The starting design is a 65-residue helical minibinder, set against an HxlR family transcriptional regulator from Actinomycetes.

Target sequence: MLAWLPDGRPADVYSAPCPSRQVLDRIADKWTALIVGCLSTGTKRYSELRAAIDGVSEKMLTQTLRGLERDGLVTRTVHPTVPPKVEYTLTSLGQTITAPLAVIRDWAELHINEINDARTRYDAGV

Starting design: MSRLSPEELERRVEAYGRELRELRRAAGKEEREDVDDLYDYVTDQLYFEGHDEAADAFVRAYRAV

Backbone model:
Amino acid sequence: MLAWLPDGRPADVYSAPCPSRQVLDRIADKWTALIVGCLSTGTKRYSELRAAIDGVSEKMLTQTLRGLERDGLVTRTVHPTVPPKVEYTLTSLGQTITAPLAVIRDWAELHINEINDARTRYDAGV
Amino acid sequence: MSRLSPEELERRVEAYGRELRELRRAAGKEEREDVDDLYDYVTDQLYFEGHDEAADAFVRAYRAV
């Protein structure tokens, strides 16, 4: 099913100026896939996300989360405790991408040895 | 209206990062959790507001040995 843009054109990821391509770029980002996976089970504190995602820097984590909030996929909540606490939650729209991203993560884990073997053969044939 | 320049913000948060590092070293177990929460909040807030260079300086100062 195609969506229609406000100017009457259909959404088309193969059209370079189409806004849907920017959305595709967002969801193809590896940190998006990992963050959405963590949030799929409920609201998480910032510290819980950092602990769960090995290797993510604070910079990458917050910049990715900011983009997700801008796209309406997560909600950032600051609780005014002392010290303040930050939580992130998937929106209803954000929930719709949890299954697609889980399939992509599963595919990567399932096929990594085959991919590494192909890389080795490629590098040896240079 | 008086606003901090990016350079002034960076200097202030760098100094604050050093202070939090020292506070954490001196803290008992419960106070360390509070410092860790404050570090997370300041770091997230600075990056979320787009103060990347200031946030980088804060993180470096906090993590310095």

The binder lays its second helix across the target. At one end, its D34, D37, L38 and Y41 gather around the target's P83–P84 loop and nearby residues. In the middle, its D44 hydrogen-bonds to the target's T62 and Y88 and forms a salt bridge with R76. Binder Y39, T43, Y47 and F48 lie along the target helix running from E58 to E69, and the binder's third helix adds polar contacts along the edge. All structures and outcomes here are computed, so they are plausible but untested by experiment.

The first variant is Y41L, and its predicted affinity is far lower than the starting design's. The binder's Y41 rests against the target's V78, P84 and V86, whereas with leucine there is no reliable bound arrangement. Leucine is hydrophobic too, but it may lack the reach and flat face needed to cover this patch.

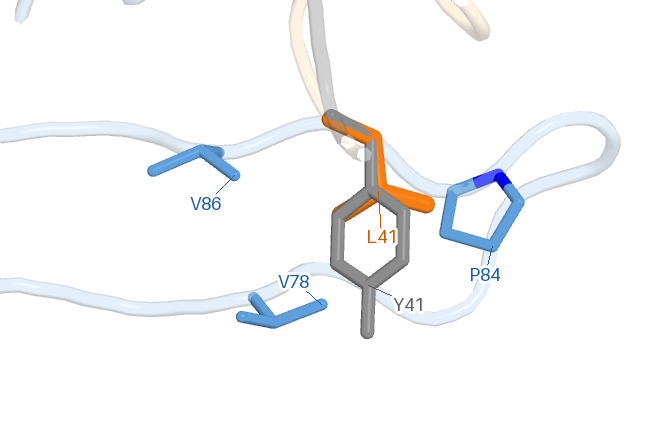
Y41L beside target V78, P84 and V86, with the old side chain in gray, the new one in orange and the target's residues in blue. Here and below, any dashes link polar atoms that lie close in one sampled model; the text counts only contacts that most of the models share.

Y39R, F48L and R63K together vs. the best design so far: much weaker in the model. The swaps alter the binder's hydrogen bond and salt bridge to target E58, and remove the ring lying on target T62, R66, E69 and R76. The complex becomes too uncertain to read, and no one swap can be blamed.

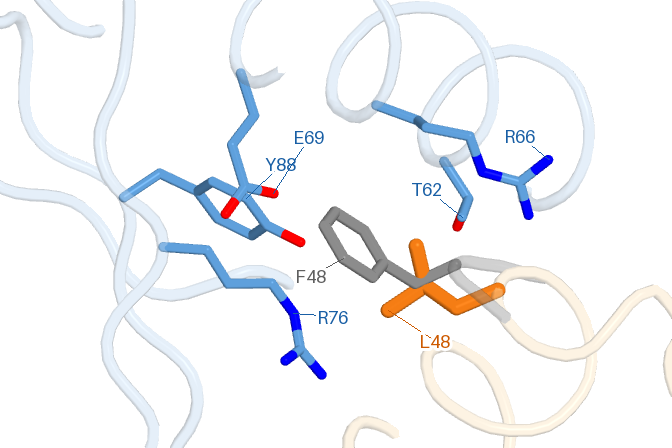
F48L with target T62, R66, E69, R76 and Y88.

As a result of D34N, E49K and D56N, computed affinity decreases. Binder N34 still sits on target P83, and position 49 only grazes target R66 before and after. The neutral N56 gives up the salt bridge to target K59, and binder D52 also slips off that lysine. Poorer charge pairing is a plausible cause, though the swaps are not separated.

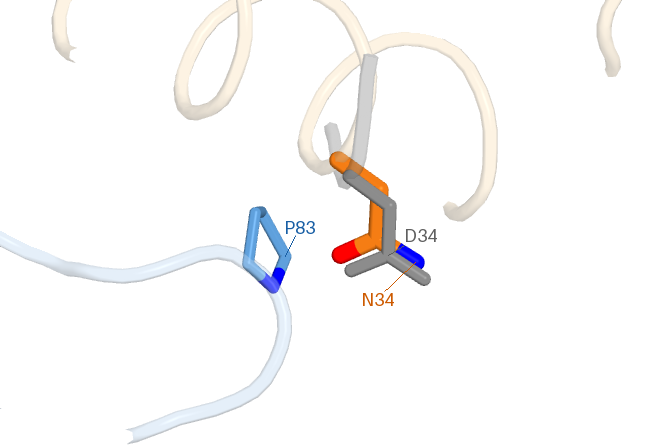
D34N next to target P83.

When T43A is introduced, predicted binding improves. Threonine and alanine both pack against target E58 from the binder's second helix, so that contact does not explain the gain. Alanine favors helices more than the β-branched threonine does, and its small size may let the helix settle more comfortably. This variant becomes the best design so far.

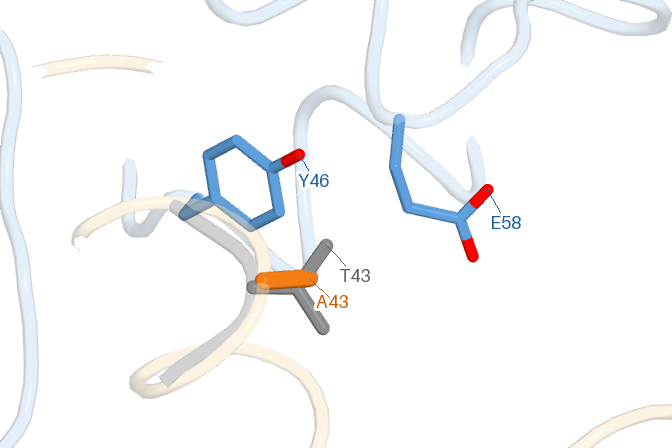
T43A with target Y46 and E58.

Should D34E, L38I and Y41R be adopted, the model has the target held far more weakly. All three positions face the target's proline loop, D34 and L38 touching P83 and Y41 touching P84 and V86. The variant finds no dependable placement. A charged arginine seems ill suited to that nonpolar surface, although the other swaps may contribute.

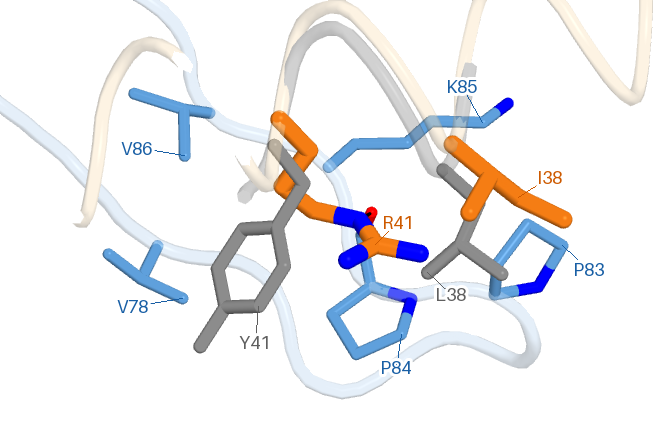
Y41R and L38I near target V78, P83, P84, K85 and V86.

For the D40F variant, we'd expect weaker binding than for the best design so far. In that design, binder D40 touches target Y46 and S47 and forms a salt bridge with R50. Phenylalanine touches all of these and E58 as well, but the salt bridge goes, and binder F48 loses contact with target T62. The ring may be too bulky here, nudging the helix out of place.

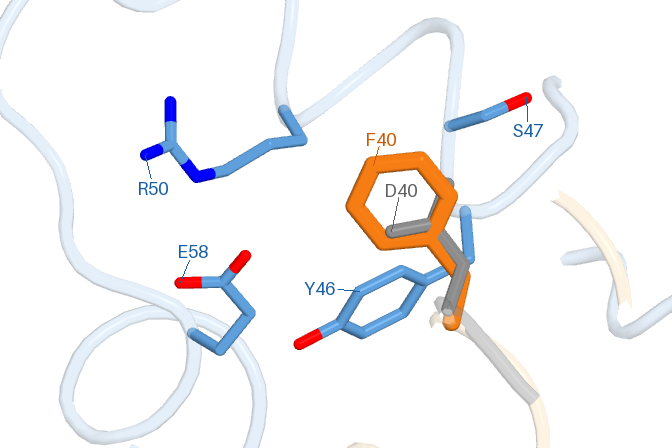
D40F among target Y46, S47, R50 and E58.

After F48W, the predicted affinity is about the same. Tryptophan keeps phenylalanine's contacts with target T62, R66, E69 and R76, reaches L65 and Y88, and makes a backbone hydrogen bond to R66. The site evidently has room for a larger ring, but the extra contact brings no clear gain, and the swap is not kept.

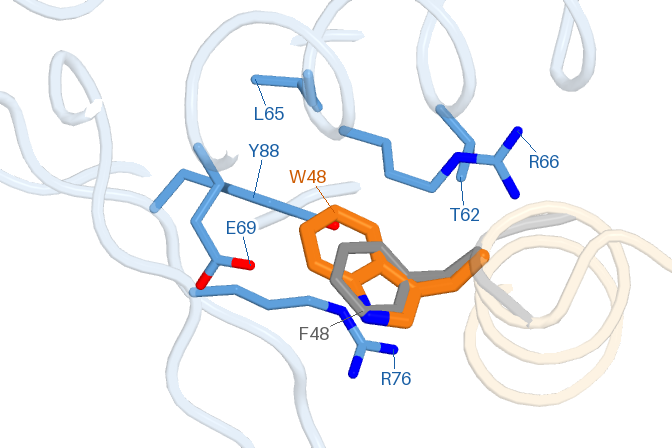
F48W with target T62, L65, R66, E69, R76 and Y88.

D37K, F48H and D56M vs. the best design so far: much weaker, by prediction. The binder's salt bridges from D37 to target R45 and from D56 to target K59 both lose their acid, and a smaller, more polar ring replaces F48. How this variant would sit is unresolved. A lysine facing R45 could be repelled, but that is only one possible cause.

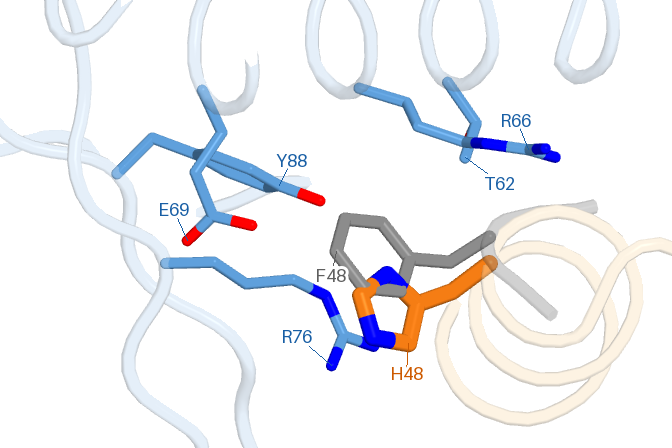
F48H with target T62, R66, E69, R76 and Y88, the variant laid onto the earlier design's pose.

As a result of Y41F, A43V and Y47K, modelled affinity drops steeply, and no convincing complex forms. Binder position 41 loses its hydroxyl, and position 43 regains a branched side chain next to target E58. Binder Y47, which lies across target E58, K59 and T62, becomes a flexible cation near K59. Any of these could hurt.

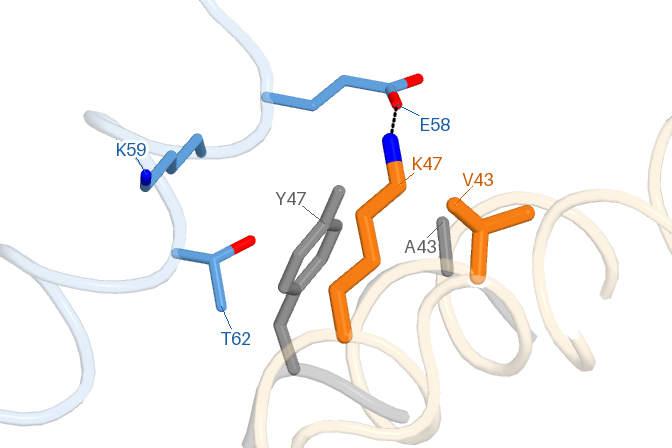
Y47K and A43V beside target E58, K59 and T62.

When L38F is introduced into the best design so far, computed binding holds steady. Leucine touches target P83, and phenylalanine extends to P84 as well. Aromatic rings often pair well with proline, but here either hydrophobic side chain seems sufficient. L38 stays.

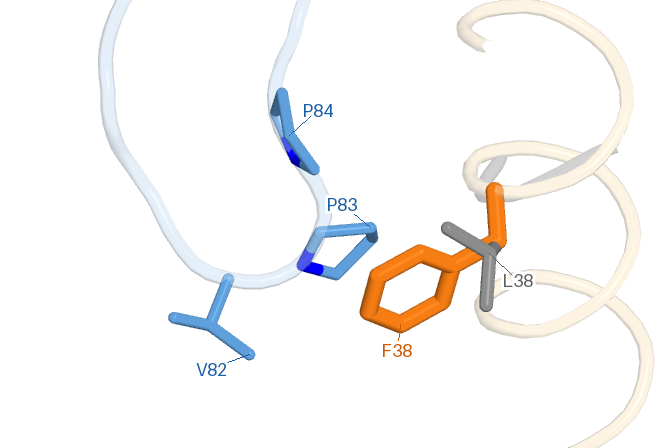
L38F near target V82, P83 and P84.

Should D37A, D44E and D56L be adopted, the target is predicted to be held much more loosely. The binder loses its salt bridges to target R45 and K59. Its E44 still pairs with target R76 and hydrogen-bonds to Y88, but no longer bonds to T62. Binder D34 also leaves target P83, and F48 leaves T62 and E69. The longer acid may push the helix outward, though its effect cannot be separated from the lost charges.

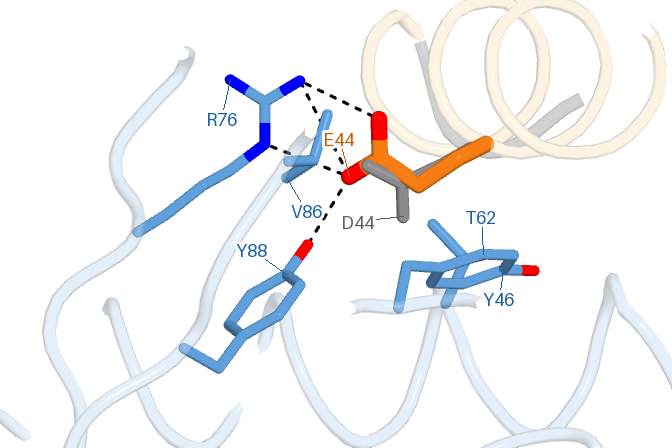
D44E with target Y46, T62, R76, V86 and Y88.

For Y39F, we'd expect far weaker binding than for the best design so far. The binder's ring still packs on target E58, but without a hydroxyl it cannot hydrogen-bond to it, and binder A43 loses touch with E58 too. Since only an oxygen is removed, this is good evidence that the hydroxyl helps anchor the helix.

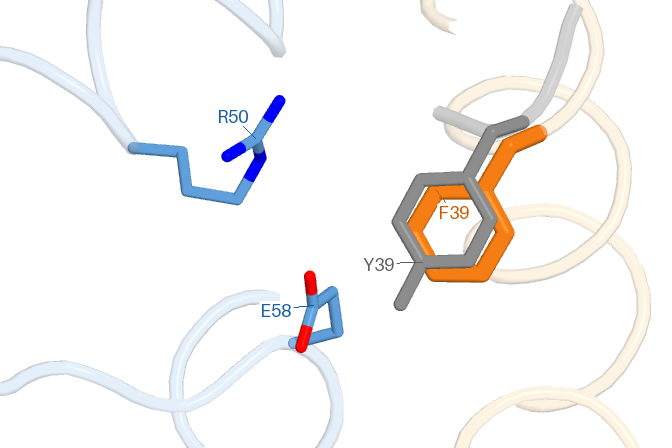
Y39F near target R50 and E58.

After E31S, Y39F and F48R, the computed affinity is far lower. Binder position 31 makes no lasting contact either way, and F39 again lacks the hydrogen bond to target E58. Binder R48 trades ring packing for a salt bridge with target E69, at the price of sitting near the positive R76. The whole binder shifts: its D34 now pairs with target R45, but its R24 approaches the like-charged R50, and its L38, D40 and Y41 lose their respective contacts with target P83, R50 and V86. Y39F is costly alone, so the share due to R48 is unclear.

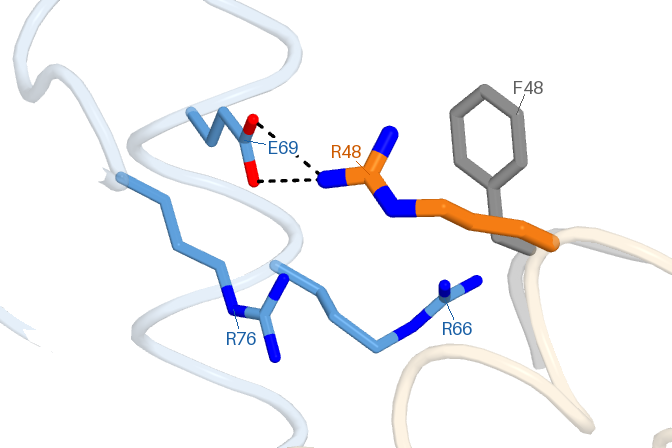
F48R with target R66, E69 and R76, the old binder laid onto the new pose.

D34F, Y41S and Y47M vs. the best design so far: much weaker in the calculation, with no trustworthy docking. The binder loses the tyrosine on target P84 and V86 and the one on target E58, K59 and T62. A new ring at position 34, beside target P83, apparently cannot make up for them.

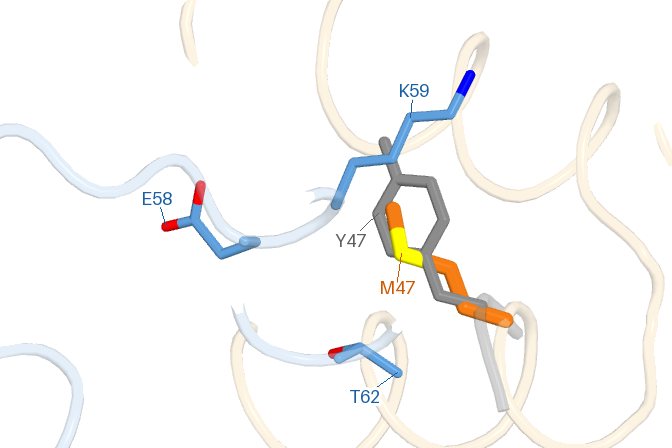
Y47M beside target E58, K59 and T62.

As a result of D37E, Y41H and A43S, predicted affinity falls sharply. The binder's acid facing target R45 lengthens, its ring on P84 and V86 becomes smaller and more polar, and a hydroxyl appears beside E58. The swaps look mild, yet the binder has no well-defined seat. This fits a need for Y41 without isolating it.

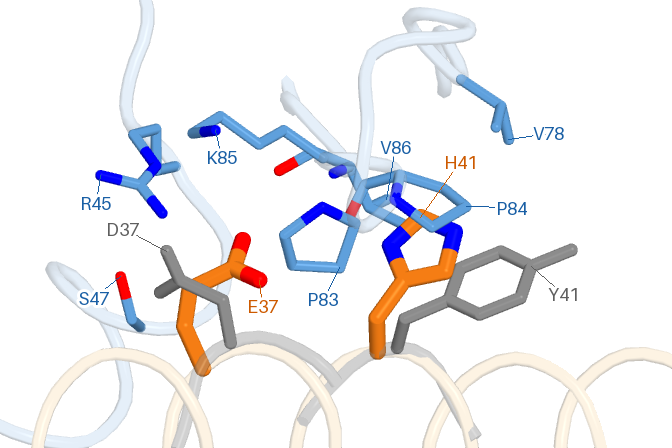
D37E and Y41H near target R45, S47, V78, P83, P84, K85 and V86, the variant laid onto the earlier design's pose.

When D40G, F48Y and R63K are introduced, modelled binding improves. Binder G40 gives up the salt bridge to target R50 and only brushes Y46 and V86. Y48 packs on target R66, E69 and R76, no longer on T62, and hydrogen-bonds to E69 and, through its backbone, to R66. K63, like the arginine before it, pairs with target E58 while lying near R50.

Elsewhere, binder D37 gains packing on target R45 and a hydrogen bond to S47, and L38 reaches P84. Binder Y41, D52 and D56 lose their respective links to target V86, Q63 and K59. Clearing space at position 40 may let the helix reseat, and the new hydroxyl may secure its far end, but neither is tested alone. All three swaps carry forward into the new best design so far.

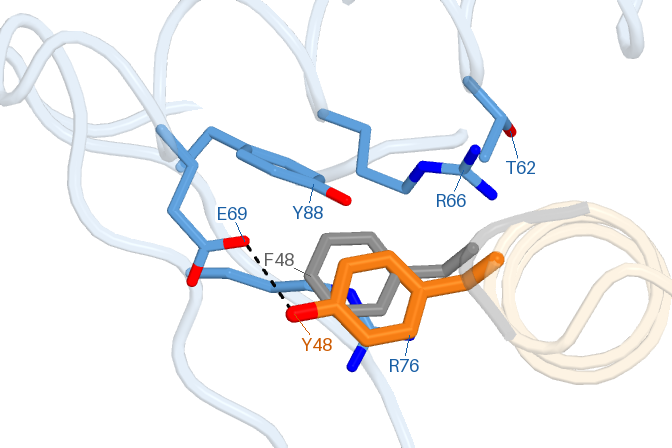
F48Y with target T62, R66, E69, R76 and Y88.

Should Y39K be adopted, we'd expect the target to be held more weakly. Binder K39 forms a salt bridge with target E58, replacing tyrosine's hydrogen bond and packing. Together with Y39F, this suggests that the position needs both a ring and a polar tip.

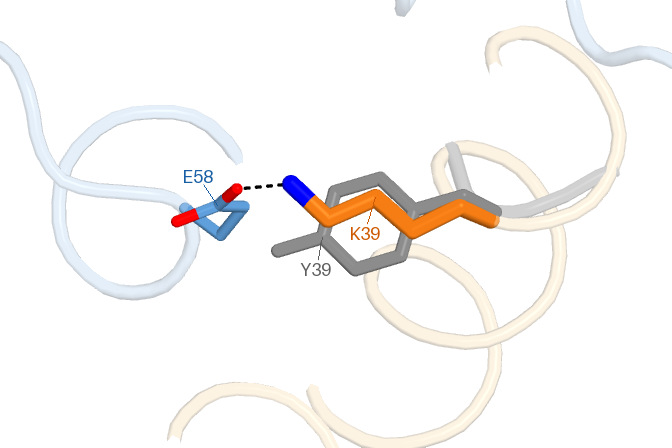
Y39K next to target E58.

For the D37W variant, predicted binding is much weaker than for the best design so far. Binder D37 pairs with target R45 and hydrogen-bonds to S47, whereas tryptophan lies against target P83 and K85. Binder Y41 and D52 regain target V86 and Q63, but D34, L38 and Y41 lose P83, P84 and V78, respectively. The large ring probably disturbs the fit around the loop as well as removing a polar anchor.

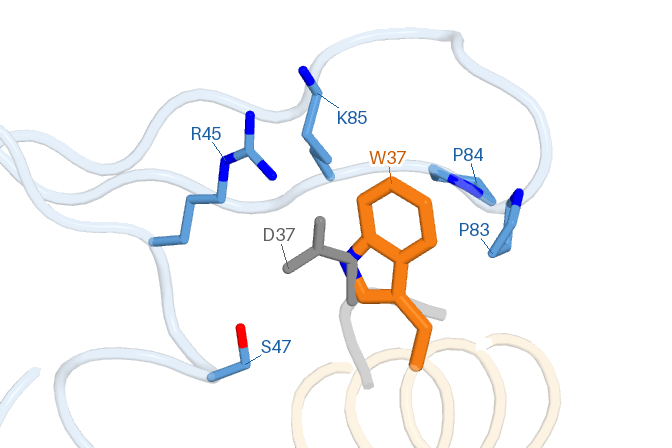
D37W with target R45, S47, P83, P84 and K85.

The best design overall carries D40G, T43A, F48Y and R63K. Its modelled interface is confident, and it is predicted to bind far better than the starting design.

Final design: MSRLSPEELERRVEAYGRELRELRRAAGKEEREDVDDLYGYVADQLYYEGHDEAADAFVRAYKAV

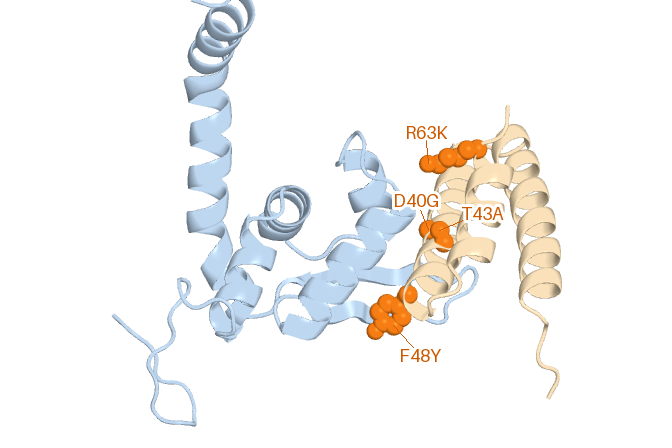
The final complex, with the target in pale blue, the binder in pale orange and the side chains that differ from the start as orange spheres.

The predictions favor a binder helix that offers this target aromatic rings and well-placed polar groups. The clearest preferences are tyrosine at 39 for target E58, tyrosine at 41 for the surface around target P84, and aspartate at 37 for target R45 and S47. Binder D44, bonded to target T62, R76 and Y88, and Y47, lying on target E58, K59 and T62, also look worth keeping, though they are only changed alongside other positions. Position 48 suits a large aromatic against target R66, E69 and R76, and position 38 accepts leucine or phenylalanine. Small residues are favored between these anchors: alanine at 43 and, less certainly, glycine at 40.

The predictions argue against bulky rings at 37 or 40, against shrinking the ring at 41, and against giving up either the ring or the hydroxyl at 39. Neither extra contacts nor a new salt bridge is enough by itself to improve computed binding.